Scientist: A glutamate near the C terminus of our target, a bacterial HTH deoR-type domain-containing protein, pairs its backbone with a nanobody's CDR3.

Target: MDMTVWLEYFVEGLTAQLAEVRERGEQAIRRDMLVKEHMLSDRQARALAHILEHGSLTIKDFEGLCPDVNRRSLQRDLKTMVDLGLIVTEGETHQLCYRLAEGN

Starting nanobody, numbered sequentially: QVQLVESGGGLVRPGGSLRLSCAASGSTVSDLLMGWYRQAPGKQRELVARILSSGSTQYADSVKGRFTISRDNAKNAVYLQMNSLKPEDTAVYYCNAVRAGRIRLDYWGQGTQVTVSS

Here is the predicted structure of the unmutated complex.
Amino acid sequence: MDMTVWLEYFVEGLTAQLAEVRERGEQAIRRDMLVKEHMLSDRQARALAHILEHGSLTIKDFEGLCPDVNRRSLQRDLKTMVDLGLIVTEGETHQLCYRLAEGN
Amino acid sequence: QVQLVESGGGLVRPGGSLRLSCAASGSTVSDLLMGWYRQAPGKQRELVARILSSGSTQYADSVKGRFTISRDNAKNAVYLQMNSLKPEDTAVYYCNAVRAGRIRLDYWGQGTQVTVSS
Repeated sequence: MDMTVWLEYFVEGLTAQLAEVRERGEQAIRRDMLVKEHMLSDRQARALAHILEHGSLTIKDFEGLCPDVNRRSLQRDLKTMVDLGLIVTEGETHQLCYRLAEGN
Repeated sequence: QVQLVESGGGLVRPGGSLRLSCAASGSTVSDLLMGWYRQAPGKQRELVARILSSGSTQYADSVKGRFTISRDNAKNAVYLQMNSLKPEDTAVYYCNAVRAGRIRLDYWGQGTQVTVSS
């Protein structure tokens, strides 16, 4: 068995795992800073977490995150986040989604 | 460009009151998220109060019931009425304006010193 090949495989695997851990930590810190700075509610923090993880959020996604809350309240939550300069709308009507505003 | 100029800081005894003013130019304050932040020596800058374009207000827990943010669209200004001042309110107070959009833009004043001391 060529120990050099095994060591290279092991180091590549460890390097990838360390990079993933670092990226997750940086995203968690970023999320926590934005939640604190904008005084977000628990629902809004969940919406933000989804946006940071997936790039965007629809009202249907938000209903899935908060199944016991009516759509009107969730739309109000998102409008407040838009007014705070945290997120922006993209698309129209049935394809409307929310993304993080640049500069955050 | 939005320009912000704070005034109204000073020295006051505990229990006293001050009113801070922030005059804005380059944009209408009713179109912006306006706020007050403060920074004490050796501490991070913290949010004190915020007024959204809708007129809704938010306050840090440490100032609720004592401070009131307001907006005067005719004078293009925002105010912070500070009552029942405590030594821990001592800080430089900064006016902040945010223009929301695809690119979030923050504007800051140069600050006004508030000192609460015997």

Colleague: That is target E102. Nearby, binder leucines rest against target D83, L84 and M39. Every structure and outcome here is computed, with no binding measured.

Scientist: What about Q58->G/R104->P? In CDR2, Q58 grazes target H38, M39 and L84. In CDR3, R104 hydrogen-bonds to the backbones of target L84 and E102.

Colleague: The pair is predicted to destabilize the complex, leaving no reliable pose. Proline lacks an amide hydrogen and may disrupt backbone pairing, though either replacement could be responsible.

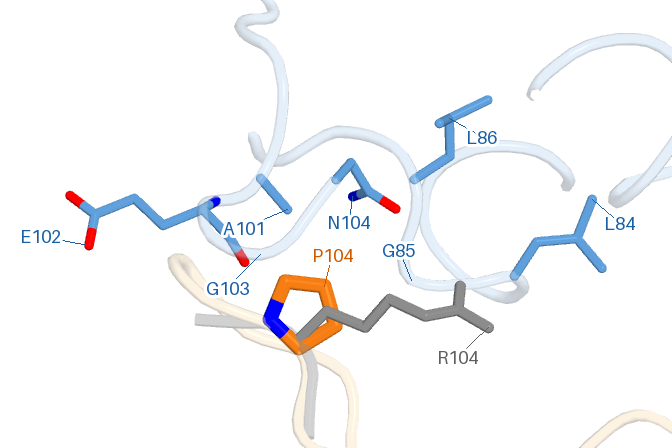
R104->P overlaid on the earlier pose near target L84 and E102, with the old side chain gray, the new orange and target residues blue. These views use one predicted model apiece and draw its polar contacts as dashes; a bond that most other predictions lack is treated as absent in the text.

Scientist: And G101->M? This CDR3 glycine brushes target V88 and A101.

Colleague: It is predicted to destabilize the complex, and the binding mode becomes uncertain. The loop may need glycine's small size or backbone freedom.

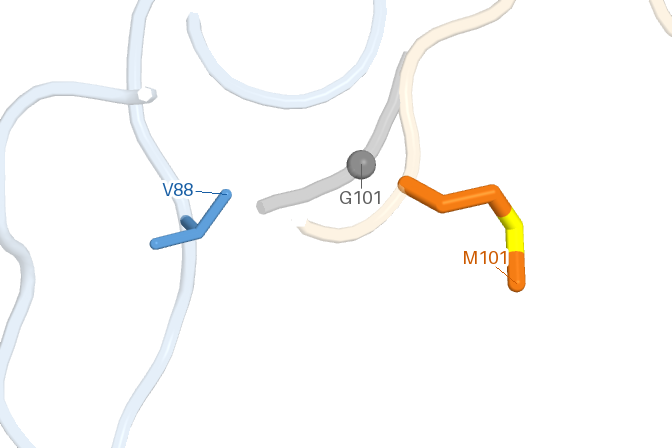
G101->M overlaid on the earlier pose beside target V88.

Scientist: Take L33->Y/R102->H/R104->L. CDR1's L33 rests on target L84. Binder R102 forms a salt bridge with target E90 and, like R104, pairs with the E102 backbone.

Colleague: Together they are predicted to destabilize the complex. No dependable pose emerges. Losing the arginines' polar side chains could matter, as could tyrosine's bulk.

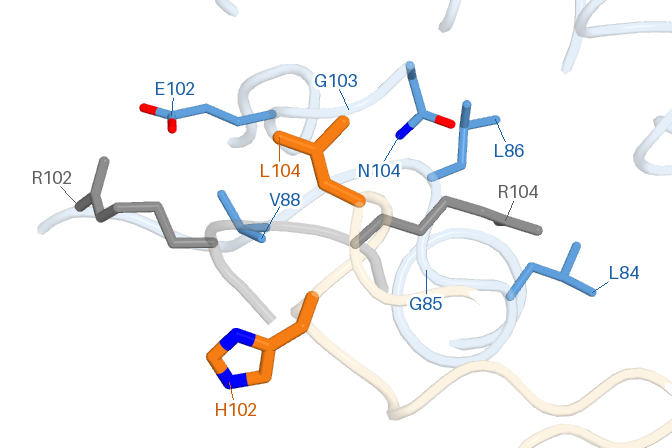
R102->H/R104->L overlaid on the earlier pose near target L84, V88 and E102.

Scientist: What does R102->Y do alone, replacing that partner of target E90?

Colleague: It too is predicted to destabilize the complex, with no trustworthy placement. Tyrosine cannot form the salt bridge, but arginine's length and flexibility might also count.

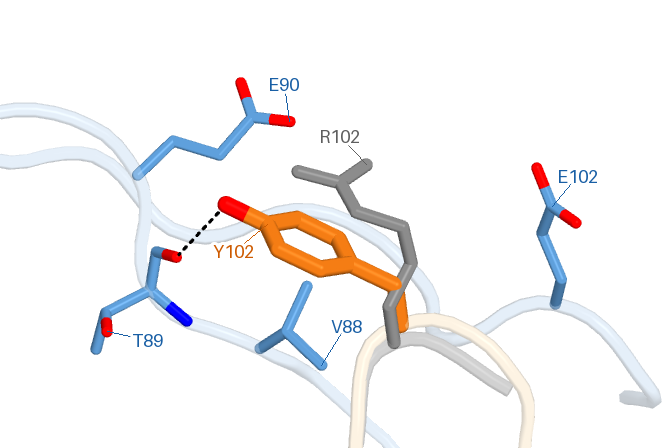
R102->Y near target V88, E90 and E102.

Scientist: And within L52->Y/R102->Y/I103->T? CDR2's L52 lies against target D83 and L84, and CDR3's I103 against E102.

Colleague: This variant is predicted to destabilize the complex and has no clear pose. R102->Y does that alone, so we learn little about its companions.

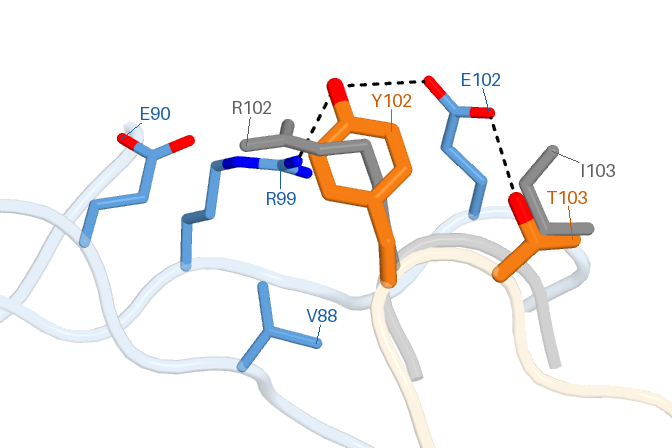
R102->Y/I103->T near target E90, R99 and E102.

Scientist: How about L52->E/Y59->H/G101->F? Besides L52 on target D83 and L84, and G101 near V88, it changes CDR2's Y59, which skims target M39.

Colleague: The combination is predicted to destabilize the complex, again without convincing docking. Glutamate might be repelled by target D83, and phenylalanine might crowd the glycine's spot.

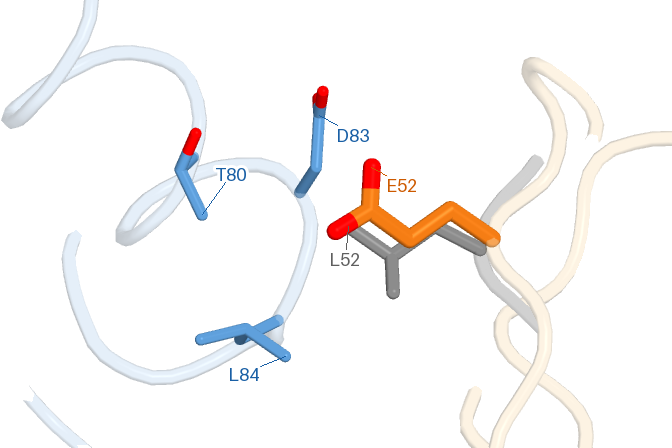
L52->E overlaid on the earlier pose near target T80, D83 and L84.

Scientist: Next is A100->P, where CDR3 lightly meets target V82 and G85.

Colleague: Proline is predicted to stabilize the complex, making this the current lead. It keeps those light contacts and adds one with target D83. Its ring may hold the loop in a suitable shape.

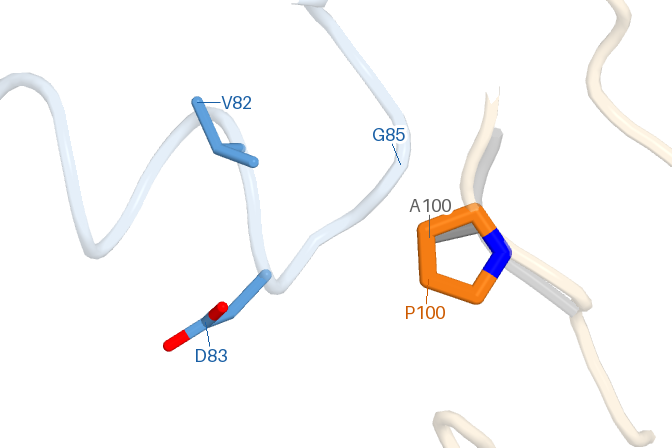
A100->P beside target V82, D83 and G85.

Scientist: On that lead, what about T28->S/S56->E/R104->K? T28 in CDR1 and S56 in CDR2 have no lasting contacts. R104 now bonds to the backbones of target L84, G85 and E102.

Colleague: These are predicted to stabilize the complex further, and all carry forward. Binder K104 keeps the backbone pairing, sits against target G85 and hydrogen-bonds to target H38 and N104. Binder E56 just reaches target T80, while S28 stays unengaged. Lysine's new partners plausibly help, but its share is not isolated.

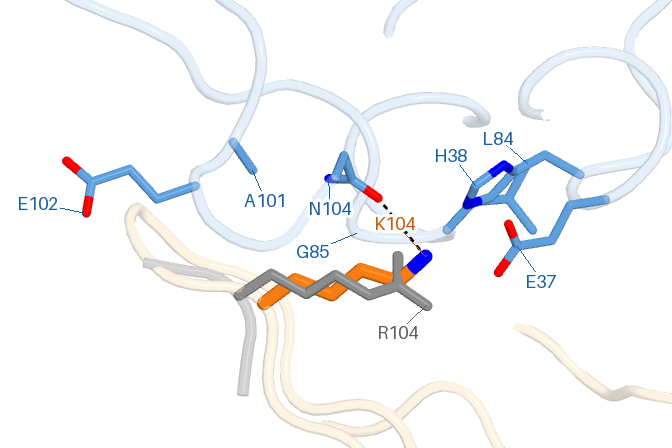
R104->K among target H38, G85, E102 and N104.

Scientist: Then L33->A/I103->T, trimming residues that rest on target L84 and E102, respectively?

Colleague: The pair is predicted to stabilize the complex greatly and becomes the current lead. Binder T103 still lies against target E102 and adds a hydrogen bond to it, a fitting role for a hydroxyl. A33 only grazes target D83, and binder Q58 gains a bond to target H38's backbone. The smaller alanine may let the surfaces settle, although credit cannot be divided.

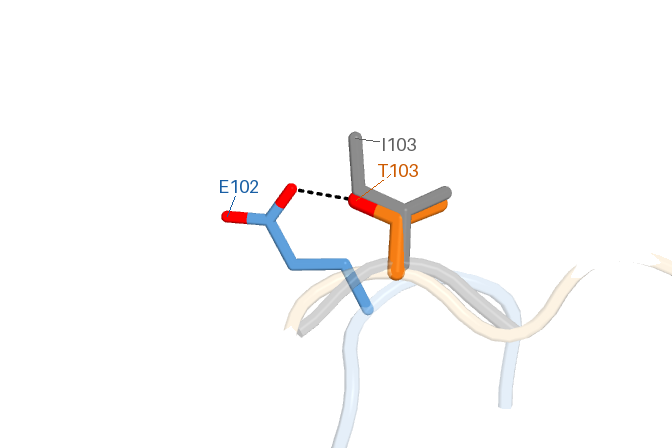
I103->T beside target E102.

Scientist: Consider S53->N/S54->F/Y59->L in CDR2. Both serines brush target D83, and Y59 skims M39.

Colleague: That is predicted to destabilize the complex substantially. Binder N53 and F54 press against target D83, F54 also meets K79, and L59 still skims M39. However, binder L52 loses its packing on D83, and Q58 its bond to H38. The added bulk may displace the loop.

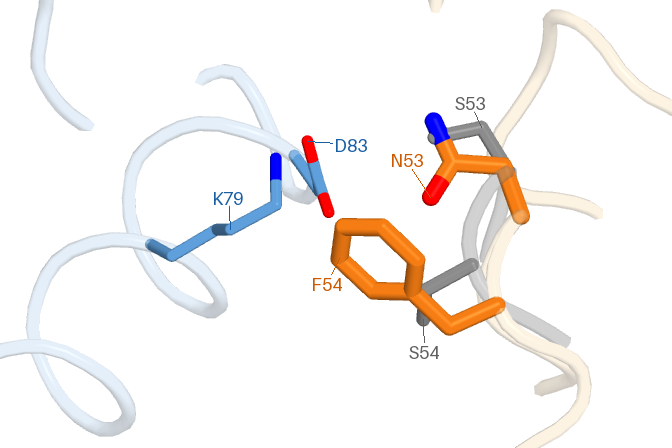
S53->N/S54->F beside target K79 and D83.

Scientist: What of E56->P/P100->E/K104->L? In the current lead, E56 hydrogen-bonds to target T80, P100 rests on D83, and K104 bonds to H38, E102 and N104.

Colleague: They are predicted to destabilize the complex severely, with no credible pose. Proline and leucine cannot make those side-chain hydrogen bonds, and glutamate would put negative charge near target D83. Any of these could contribute.

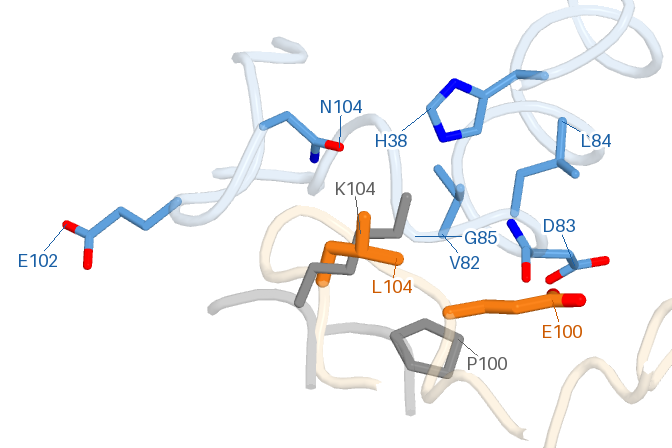
P100->E/K104->L overlaid on the earlier pose near target H38, D83 and N104.

Scientist: And S54->N/R102->S? S54 grazes target D83, while R102 now holds just its backbone pairing with target E102.

Colleague: This variant is predicted to destabilize the complex markedly, and its placement is unresolved. Serine could pair through its backbone too, and the current lead shows no E90 salt bridge to lose, so the contacts do not explain this.

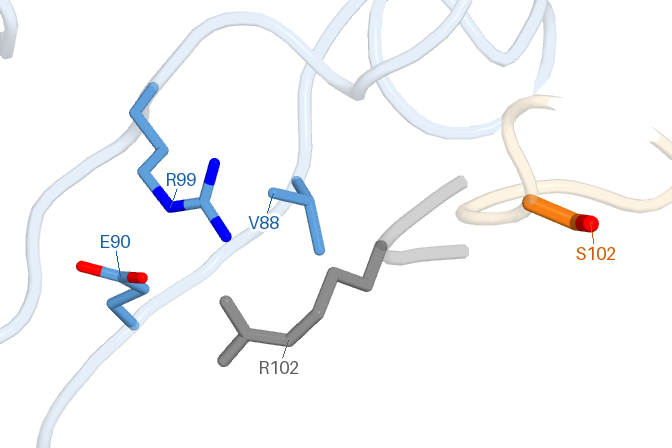
R102->S overlaid on the earlier pose near target V88, E90 and R99.

Scientist: How does S53->A/G101->Y/K104->V fare? S53 is near target D83, G101 near V88 and A101, and K104 reaches H38 and N104.

Colleague: The trio is predicted to destabilize the complex sharply. No pose is dependable. Crowding at binder 101 would fit the methionine and phenylalanine variants, but valine also removes lysine's bonding tip.

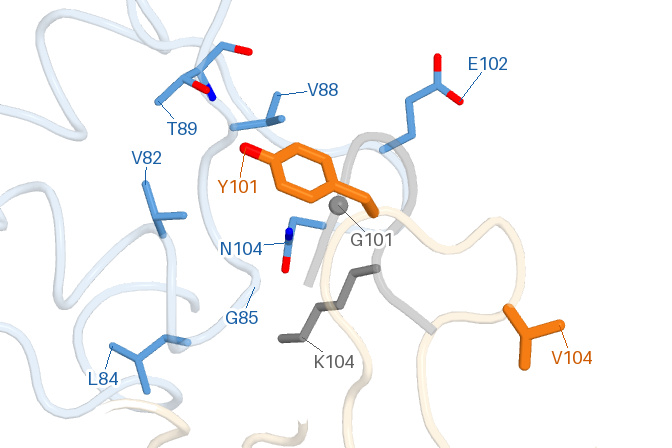
G101->Y/K104->V overlaid on the earlier pose near target G85, V88 and N104.

Scientist: What about Y59->I alone, at that faint contact with target M39?

Colleague: Predicted stability is essentially unchanged, so the current lead keeps tyrosine. Isoleucine brushes M39 similarly, suggesting the position contributes little.

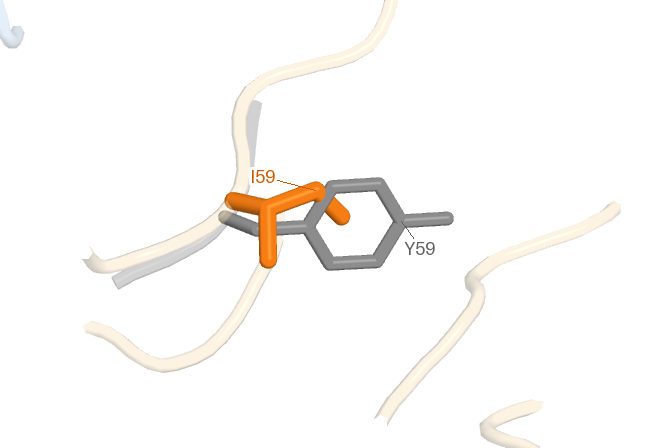
Y59->I, with no target residue close enough to draw.

Scientist: Now S53->Y/V98->M/P100->S. S53 skims target D83, CDR3's V98 skims L84 and G85, and P100 sits on D83.

Colleague: These are predicted to destabilize the complex heavily, leaving the docking uncertain. Larger side chains may not fit, and serine gives up proline's rigidity.

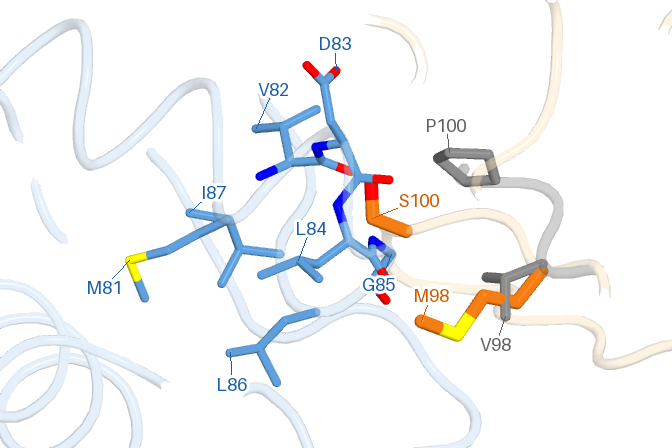
V98->M/P100->S overlaid on the earlier pose near target D83, L84 and G85.

Scientist: And V98->Y/T103->H/K104->N? V98 borders target L84 and G85, T103 bonds to E102, and K104 to H38, E102 and N104.

Colleague: This set is predicted to destabilize the complex considerably, with no reliable pose. Asparagine may fall short of lysine's partners, and either new ring could crowd the interface.

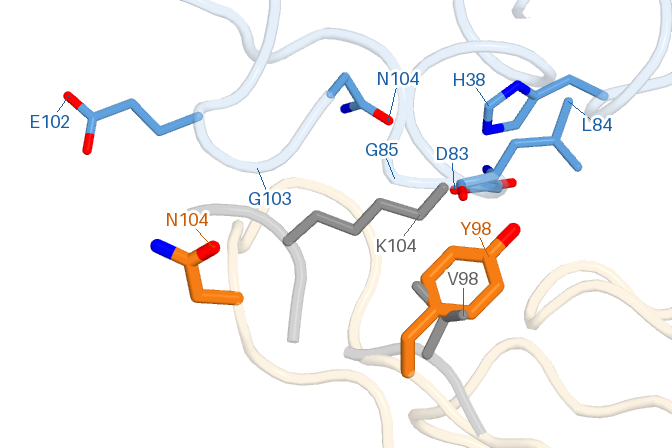
V98->Y/K104->N overlaid on the earlier pose near target H38, L84 and N104.

Scientist: Which design comes out best overall?

Colleague: The one carrying T28->S/L33->A/S56->E/A100->P/I103->T/R104->K. It is predicted to stabilize the complex far more than the start does, with a confidently modelled interface.

Final nanobody: QVQLVESGGGLVRPGGSLRLSCAASGSSVSDLAMGWYRQAPGKQRELVARILSSGETQYADSVKGRFTISRDNAKNAVYLQMNSLKPEDTAVYYCNAVRPGRTKLDYWGQGTQVTVSS

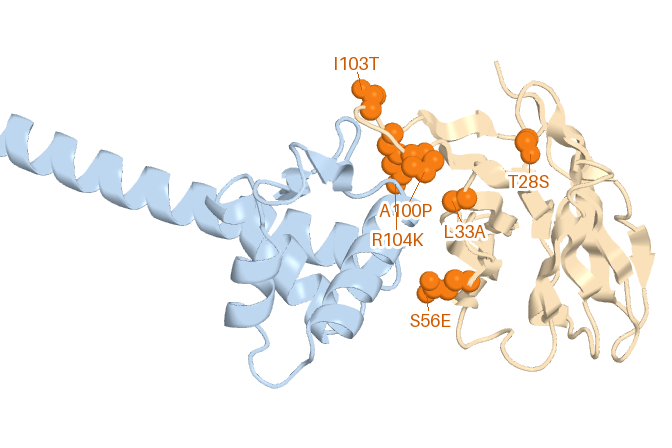
The final complex, with the target pale blue, the binder pale orange and side chains changed from the start as orange spheres.

Scientist: So what does this target want from a binder?

Colleague: The predictions favor a CDR3 whose R102 and K104 pair with target E102's backbone. Between them, a small hydroxyl side chain, T103, bonds to that glutamate, while the long lysine reaches target H38 and N104. Proline suits binder 100, against target D83, and glycine suits 101.

Elsewhere, hydrophobic framework L47 covers target M39, and L52 covers D83 and L84. Binder R50 rests on L84 and bonds to target E37's backbone, while polar Q58 and E56 bond to H38's backbone and T80. Small alanine fits at binder 33.

The predictions argue against bulk at binder 101 and against replacing R102. More tentatively, since these changes come only in combinations, they disfavor enlarging binder 53, 54 or 98, placing acids near target D83, and putting short or nonpolar side chains at binder 104.